The target was a YXWGXW repeat-containing protein, or possibly one domain of it.

Target sequence: MLKKTVPLALLLLIGSAAAEAQVAIRIGPPAPIVERYGPPPRPGYVWQSGYHRWNGRRYVWTAGHWGRPPRPGATWVPGDYDHRGDGYYFHRGYWR

Starting binder sequence: MSRYYDYDYDEVEDIIRREARNGTSSEEIASMIANAIMDYKGSRDDFKRLVRLAKREMRKHKDELREWLLVYSEEYRPDKYREVRRILR

Backbone model:
């Protein structure tokens, strides 16, 4: 079990692994978890749903969170997986 | 195992370490980390360790982390509010 503090160089590599999110994933994600959340803790905040993230070995649920839209009228488009060719590709959610 | 994901300690620890170094908005990062910690349902000692880890990893954004952890604990885990407030003093 990795409980140790992650060194800075390793976290920079994790940033590089985020760039590697373009690598096809052979196994599709499980069904998204239906999250229970209360009302926004502050006016104008929108729930940004969680998603399963491939960690190189398995899917790990990353819980959603409240976020502030960057501009009036922006709507959240949830992240999604796309099955193309030889695998699955994650498309991060965004504000539209 | 529950249909709602059963976080273990290592999964929340990974979220904290990974997201603390994310180049996006510090407010969004703090909100993500705070919510992940509140979803941890394991032991009290392990919960406190995760809060302390987040404090350390989010040193540059300590006020935002504190605010979101207090907000989420008050709303979702009121039994944890006092402990979070103490750790993030």
């Amino acid at each position: 079990m990795l409980k140790k503090t992650v060194p800075l160089a390793l976290l920079l590599l994790i940033g590089s692994a985020a760039a590697e999110a373009q690598v096809a994933i052979r196994i599709g994600p499980p069904a998204p978890i239906v999250e229970r959340y209360g009302p926004p803790p502050r006016p104008g905040y929108v729930w940004q749903s969680g998603y399963h993230r491939w960690n190189g070995r398995r899917y790990v649920w990353t819980a959603g969170h409240w976020g502030r839209p960057p501009r009036p009228g922006a709507t959240w488009v949830p992240g999604d997986y796309d099955h193309r060719g030889d695998g699955y590709y994650f498309h991060r959610g965004y504000w539209r | 195992m529950s249909r709602y994901y059963d976080y273990d300690y290592d999964e929340v620890e990974d979220i904290i370490r990974r997201e603390a170094r994310n180049g996006t908005s510090s407010e969004e990062i703090a909100s993500m980390i705070a919510n992940a910690i509140m979803d941890y349902k394991g032991s009290r000692d392990d919960f406190k360790r995760l809060v302390r880890l987040a404090k350390r990893e989010m040193r540059k954004h300590k006020d935002e982390l504190r605010e979101w952890l207090l907000v989420y604990s008050e709303e979702y885990r009121p039994d944890k509010y006092r402990e979070v407030r103490r750790i993030l003093r």

Every structure and binding outcome described here was a prediction, with no experimental measurement behind it.

Round 1 introduced p.Tyr9Arg, p.Glu13Met and p.Arg17Pro in the binder's helix 1, and p.Glu28Tyr in helix 2. The starting design, the first incumbent, could not be placed reliably on the target, so the old residues had no known partners. Taking on these mutations brought a predicted loss of binding. The variant's placement was also uncertain, although proline generally disrupts a helix.

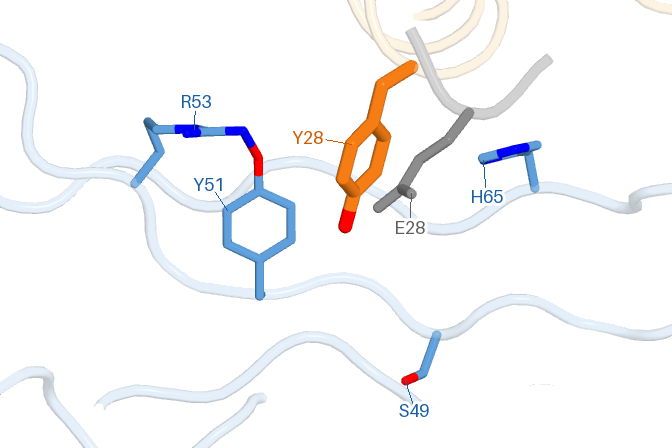
Binder p.Glu28Tyr (old side chain gray, new orange) near target Tyr51, Arg53 and His65 (blue), with the old binder overlaid on the new pose. Throughout, dashed lines are the polar contacts of just the one model drawn; only those that persist from model to model count as bonds in the text.

Round 2 combined p.Ile15Val in helix 1, p.Glu28Gln in helix 2, and p.Glu67Gln and p.Tyr72Val in helix 4, all at sites without assignable contacts. The computed effect on binding was unfavorable. Two negative charges and an aromatic ring were gone, but no dependable interface emerged to explain the decline.

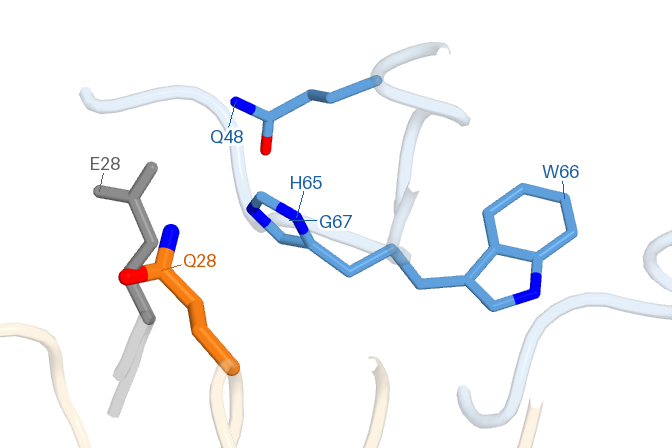
Binder p.Glu28Gln near target Gln48, His65 and Trp66.

Round 3 tried p.Ile15Pro, p.Arg17Asn, p.Glu57Gln in helix 3 and p.Glu67Ala, again with the old residues' partners unknown. The modelled grip on the target loosened. Docking remained unresolved, though another proline in helix 1 may have strained the fold.

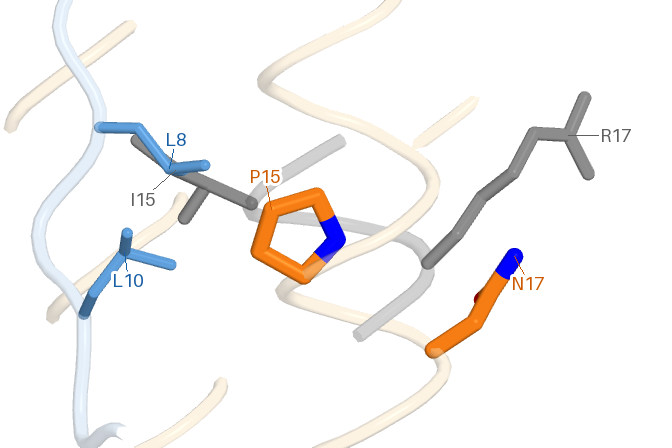
Binder p.Ile15Pro and p.Arg17Asn with target Leu8 and Leu10, the old binder overlaid on the new pose.

Round 4 made p.Glu57Val along with p.Glu67Arg, p.Tyr72Thr and p.Glu75Asp in helix 4, where no contacts had been established. The predicted result was a loss of binding. With no trustworthy pose, the cause could not be traced.

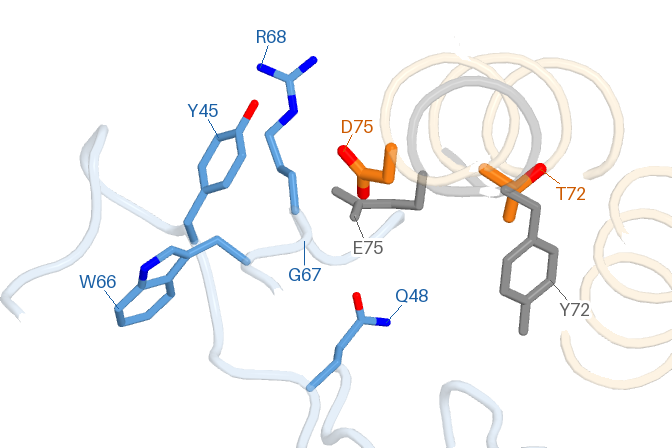
Binder p.Glu75Asp and p.Tyr72Thr near target Tyr45, Trp66 and Arg68, the old binder overlaid on the new pose.

Round 5 replaced two glutamates of unknown role through p.Glu28Met and p.Glu75Ser. The computed effect on binding was essentially null. Removing their charges left the binding site undefined, and the starting design stayed in place.

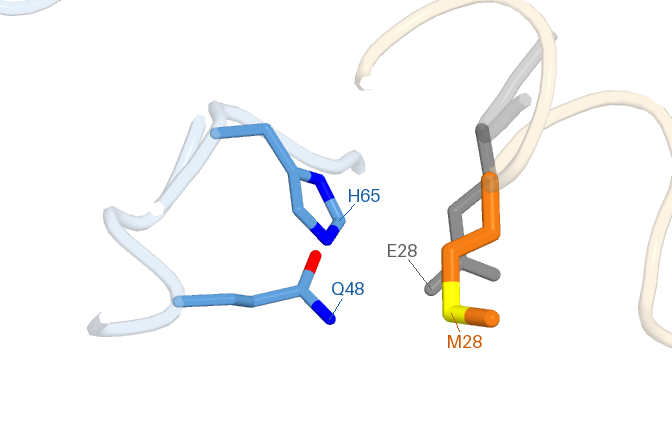
Binder p.Glu28Met near target Gln48 and His65.

Round 6 brought p.Arg3Gln in the N-terminal loop, p.Asp10Glu and p.Glu11Gln in helix 1, and p.Tyr72Trp. None of the old residues had an identifiable partner. The variant's predicted grip loosened. Its position was too doubtful to suggest why.

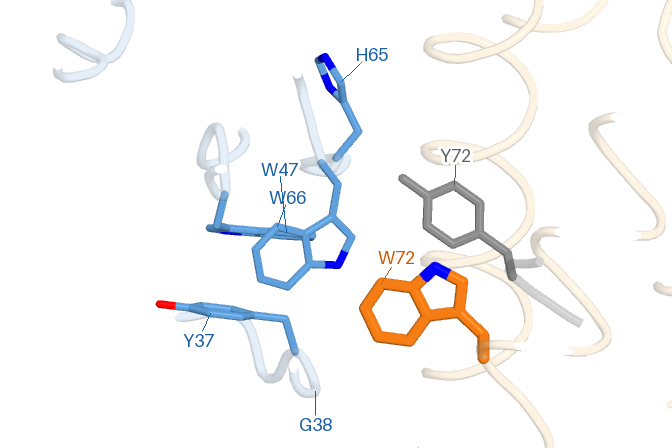
Binder p.Tyr72Trp near target Trp47, His65 and Trp66.

Round 7 paired p.Glu11Asp with p.Arg18Tyr, two helix 1 sites whose contacts were likewise unknown. Adopting them produced a large improvement in predicted binding, and the variant became the incumbent. It had a well-defined pose, in which binder Asp11 formed a salt bridge with target Arg58 and leaned against target Val60, while binder Tyr18 lay against target Arg53.

The shorter acid may have held its charge in a better position. Tyrosine offered a flat, neutral surface to an arginine that the old side chain could have repelled. Because the mutations arrived together, neither could take the credit alone.

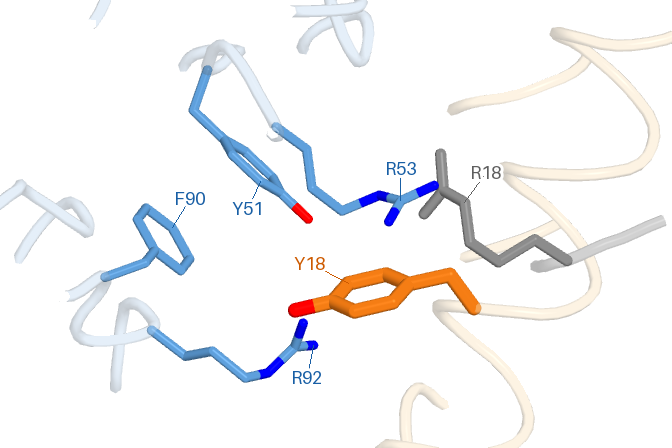
Binder p.Arg18Tyr near target Tyr51, Arg53, Phe90 and Arg92, the old binder overlaid on the new pose.

Round 8 applied p.Tyr7Phe, p.Asp11Gln, p.Tyr18Trp and p.Glu75Ile. Binder Tyr7 had rested against target Trp61 and hydrogen-bonded to the backbone there and at Ala63. Binder Asp11 and Tyr18 had engaged the target's arginines, and Glu75 had bonded to the backbone of target Gly38. The computed effect was strongly unfavorable. The pose became unreliable, plausibly because a hydroxyl and two charges that served the interface vanished together.

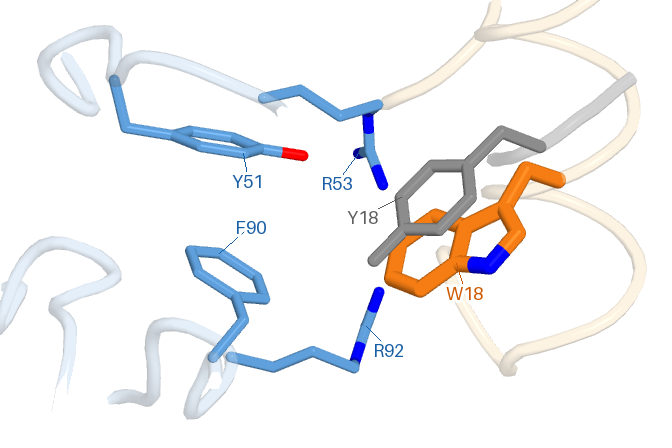
Binder p.Tyr18Trp near target Tyr51, Arg53, Phe90 and Arg92.

Round 9 tested p.Tyr4Trp, p.Asp8Gly, p.Tyr18Met and p.Glu19Asp. Binder Tyr4 had contacted target Ile33, Glu35 and the Arg36 backbone, Asp8 had grazed target Arg58, and Tyr18 had covered target Arg53. Binder Glu19 had a hydrogen bond to target Tyr51 and a salt bridge to target Arg92. The modelled grip loosened greatly.

The binder shifted, leaving its Trp4 and Gly8 without lasting contacts. Its Met18 still met target Arg53, but its Asp19 only brushed that residue and was perhaps too short for the former partners. Binder Tyr5 also lost target Arg58 and Val60, and binder Asp14 lost its salt bridge to target Arg53.

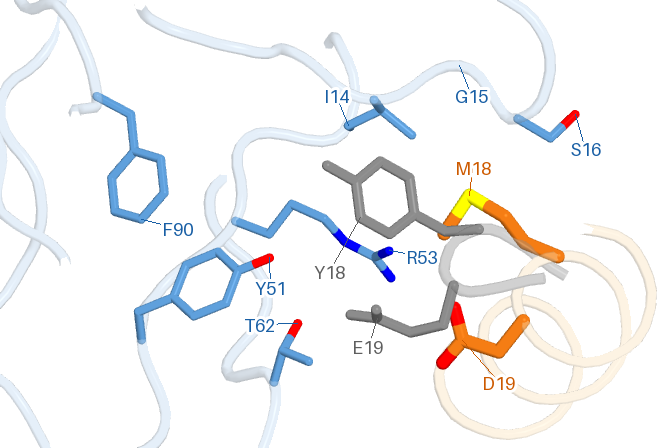
Binder p.Tyr18Met and p.Glu19Asp near target Tyr51, Arg53, Thr62 and Phe90.

Round 10 combined p.Tyr4Phe, p.Tyr7Arg, p.Ile15Leu and p.Glu27Lys. Both loop tyrosines had hydrogen-bonded to the target's backbone, binder Ile15 had sat against target Thr62, and binder Glu27, in helix 2, had bonded to target Tyr45. The predicted result was a large loss of binding.

In an altered pose, binder Phe4, Arg7 and Lys27 had no stable partners, and Leu15 took the place of Tyr18 against target Arg53. New hydrogen bonds from binder Glu28 and Tyr76 apparently could not make up for the detached loop.

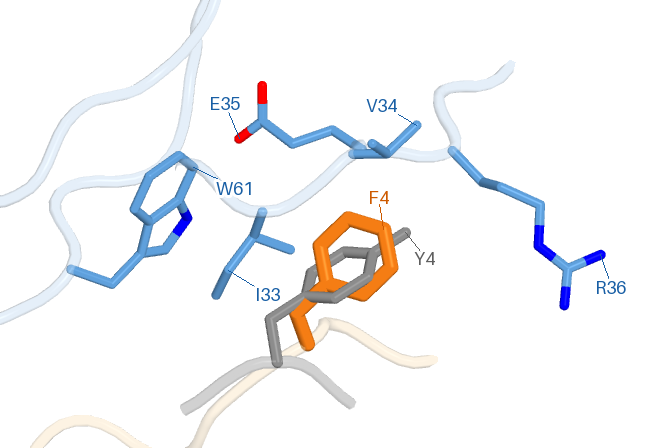
Binder p.Tyr4Phe near target Ile33, Glu35, Arg36 and Trp61.

Round 11 introduced p.Tyr18Arg, p.Glu27Trp, p.Ala36Ser and p.Tyr72Ser. The old residues had respectively met target Arg53, bonded to target Tyr45, skimmed target Ala63, and engaged both the side chain and backbone of target Trp66. The computed effect on binding was strongly unfavorable. No credible pose remained. Returning a positive charge beside target Arg53 and stripping a ring from target Trp66 were both plausible causes.

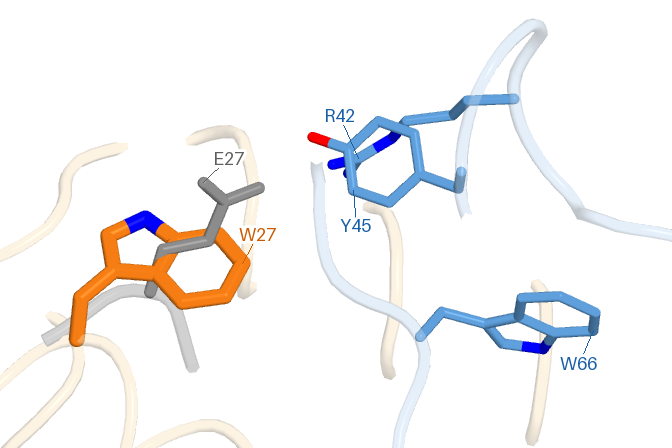
Binder p.Glu27Trp near target Arg42, Tyr45 and Trp66, the variant overlaid on the earlier design's pose.

Round 12 paired p.Tyr4Phe with p.Trp68Arg. Binder Tyr4 had lain along the target's Ile33 to Arg36 loop, while binder Trp68, in helix 4, had nestled among target Pro41, Arg42, Tyr45 and Trp66. The predicted grip loosened sharply. The binder could no longer be placed with confidence. Arginine probably filled the tryptophan's niche poorly and brought like charge near target Arg42, though the missing hydroxyl at binder position 4 may have contributed.

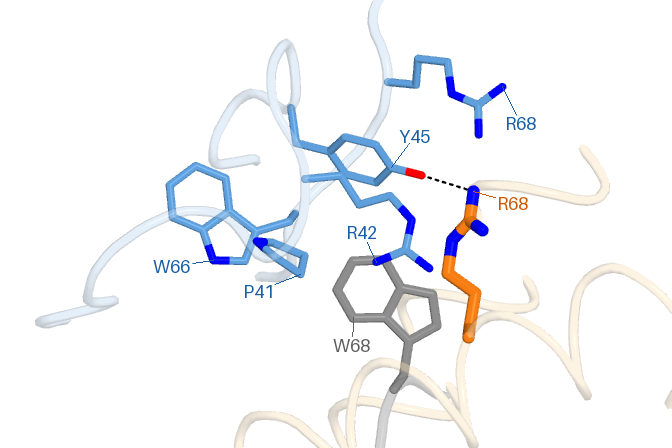
Binder p.Trp68Arg near target Pro41, Arg42, Tyr45 and Trp66.

Round 13 made p.Ile15Val, p.Met32Lys, p.Asn35Ser and p.Ser73Ala. Binder Ile15 had touched target Thr62, and binder Met32 had spanned target Thr62 and His65. Binder Asn35 had met target Ala63 and bonded to the target's Gly64 backbone, while binder Ser73 had no regular partner. Taking on the set improved predicted binding, and this variant became the incumbent.

Binder Val15 kept target Thr62, Lys32 kept only target His65, and Ala73 stayed out of contact. Binder Ser35 preserved the backbone bond and added contact with target His65. Elsewhere, binder Tyr5 gained target Ile33, Tyr7 gained contact with target Ala63, and the Asp10 backbone bonded to target Arg58, while binder Tyr4 gave up its contacts. Smaller side chains at binder positions 15 and 35 may have let the helices settle against the target's strand, but no mutation was isolated.

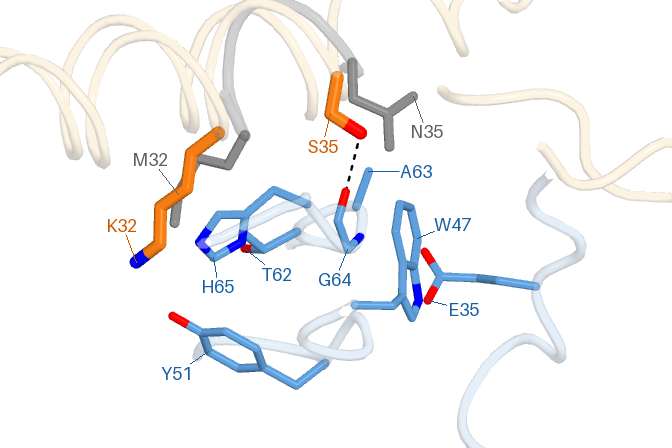
Binder p.Asn35Ser and p.Met32Lys near target Thr62, Ala63, Gly64 and His65.

Round 14 tried p.Asp10Gly, p.Tyr18Phe, p.Glu27Arg and p.Glu75Leu. Binder Asp10 had its backbone bond to target Arg58, and Tyr18 still met target Arg53. Binder Glu27 had engaged target Tyr45 and formed salt bridges with target Arg42 and Arg68, while Glu75 had grazed target Pro39. The computed effect was about null, and the incumbent stood.

Binder Phe18 retained target Arg53, suggesting that the hydroxyl was dispensable. Binder Gly10 only brushed target Arg58, Arg27 sat near the like charge of target Arg68, and binder Glu67 and Trp68 lost target Arg42. These costs may have been offset by binder Leu75 meeting target Pro41 and binder Tyr76 bonding to the target's Tyr37 backbone.

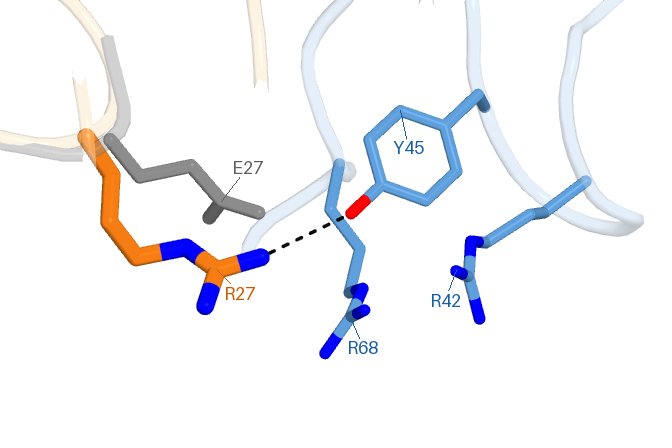
Binder p.Glu27Arg near target Arg42, Tyr45 and Arg68.

Round 15 combined p.Met1Leu, p.Ser2Thr, p.Asp10Glu and p.Ser31Asp. The binder's first two residues had only skimmed the target around Arg36, and Asp10 had bonded through its backbone. Binder Ser31 had fitted against target His65 and hydrogen-bonded to the target's Trp66 backbone. The modelled grip loosened greatly. The pose became uncertain, perhaps because a larger, charged aspartate did not suit the serine's close approach, though the other mutations could not be excluded.

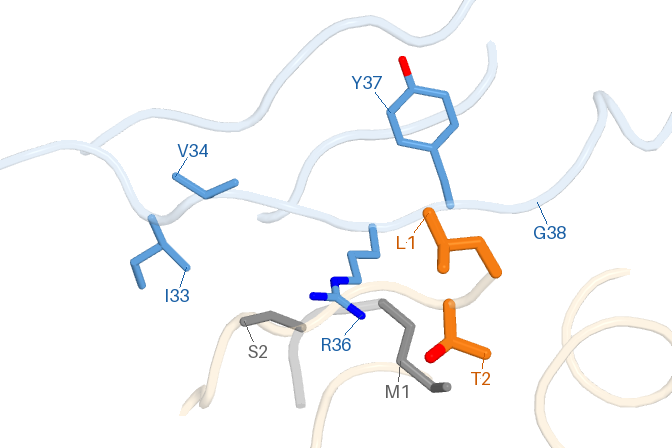
Binder p.Ser2Thr and p.Met1Leu near target Val34, Arg36 and Tyr37, the variant overlaid on the earlier design's pose.

Round 16 paired p.Glu19Arg with p.Glu28Asp. Binder Glu19 now lightly touched target Tyr51 and Thr62, and binder Glu28 rested against target His65. The predicted result was a large loss of binding. No reliable pose survived, which these modest contacts did not readily explain. One possibility was repulsion between the new arginine and target Arg92, an earlier partner of binder Glu19.

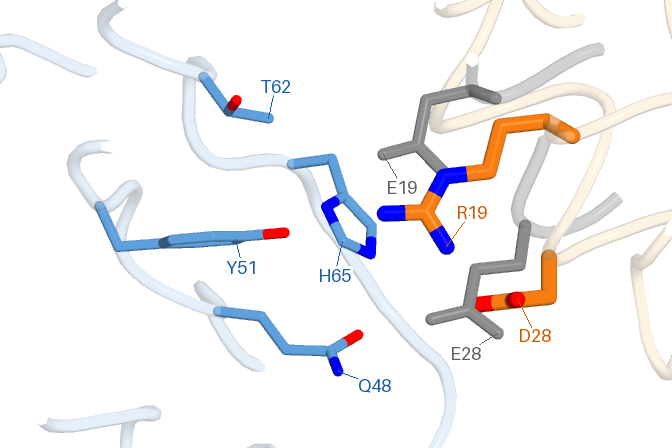
Binder p.Glu28Asp and p.Glu19Arg near target Gln48, Tyr51, Thr62 and His65.

Round 17 introduced p.Tyr5Arg, p.Asp11Val, p.Glu67Lys and p.Tyr72Pro. Binder Tyr5 had lain against target Ile33 and Trp61, and Asp11 had engaged target Arg58, Val60 and the Trp61 backbone. Binder Glu67 had paired with target Arg42, and Tyr72 had held target Trp66. The computed effect on binding was unfavorable.

The binder moved, its Arg5 bonding to target His52 and the backbone of target Ala31, Pro32 and Val34, and its Val11 meeting target Ile33 and Trp61. Binder Lys67 and Pro72 made no lasting contact, and binder Tyr7 lost its hydrogen bonds. The new loop contacts seemingly did not repay the lost anchors, and proline may have distorted helix 4.

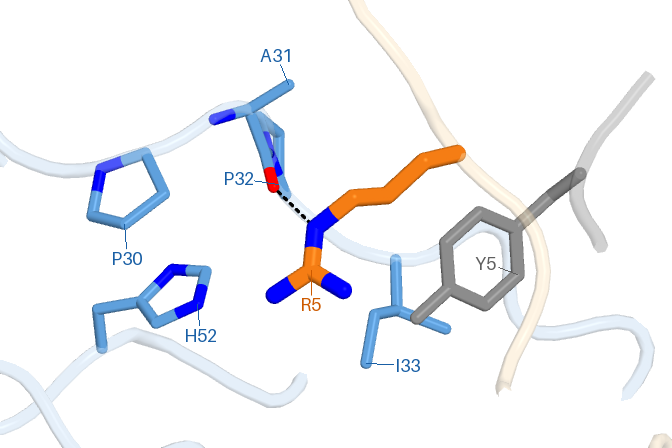
Binder p.Tyr5Arg near target Ala31, Pro32, Ile33 and His52, the old binder overlaid on the new pose.

The best design overall came from round 13, carrying p.Glu11Asp, p.Ile15Val, p.Arg18Tyr, p.Met32Lys, p.Asn35Ser and p.Ser73Ala. It had a confidently modelled interface and was predicted to bind far better than the start.

Final binder sequence: MSRYYDYDYDDVEDVIRYEARNGTSSEEIASKIASAIMDYKGSRDDFKRLVRLAKREMRKHKDELREWLLVYAEEYRPDKYREVRRILR

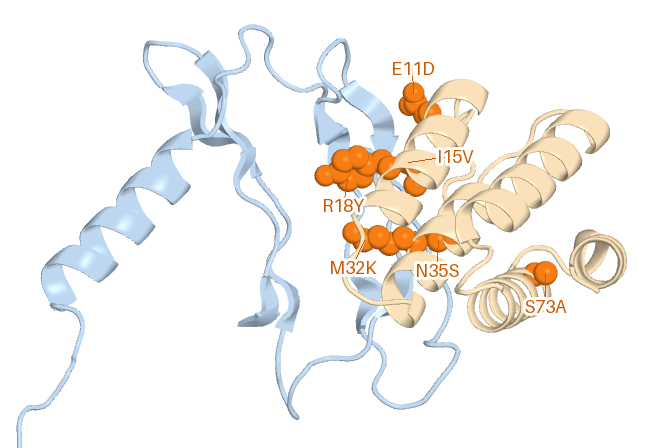
The final complex, with the target pale blue, the binder pale orange and the side chains that differ from the start as orange spheres.

The predictions favored a binder that met this target's arginines with acids and neutral rings. In helix 1, that meant Asp11 facing target Arg58, Asp14 and a tyrosine or phenylalanine at position 18 facing target Arg53, and a compact Val15 against target Thr62. In helix 2, small hydroxyl-bearing Ser31 and Ser35 reached the target's backbone and joined Glu28 and Lys32 around target His65.

Aromatic residues held the flanks: binder Tyr5 and Tyr7 at target Trp61, binder Trp68 at target Tyr45, and binder Tyr72 and Tyr76 at target Trp66. The salt bridges from binder Glu27 and Glu67 appeared more negotiable. Although no mutation was tested alone, the predictions argued against removing the Tyr7 hydroxyl or the Asp11 charge, giving up the rings at binder positions 18, 68 and 72, placing arginine at 18, 19 or 68, putting aspartate at 31, or inserting proline into the helices.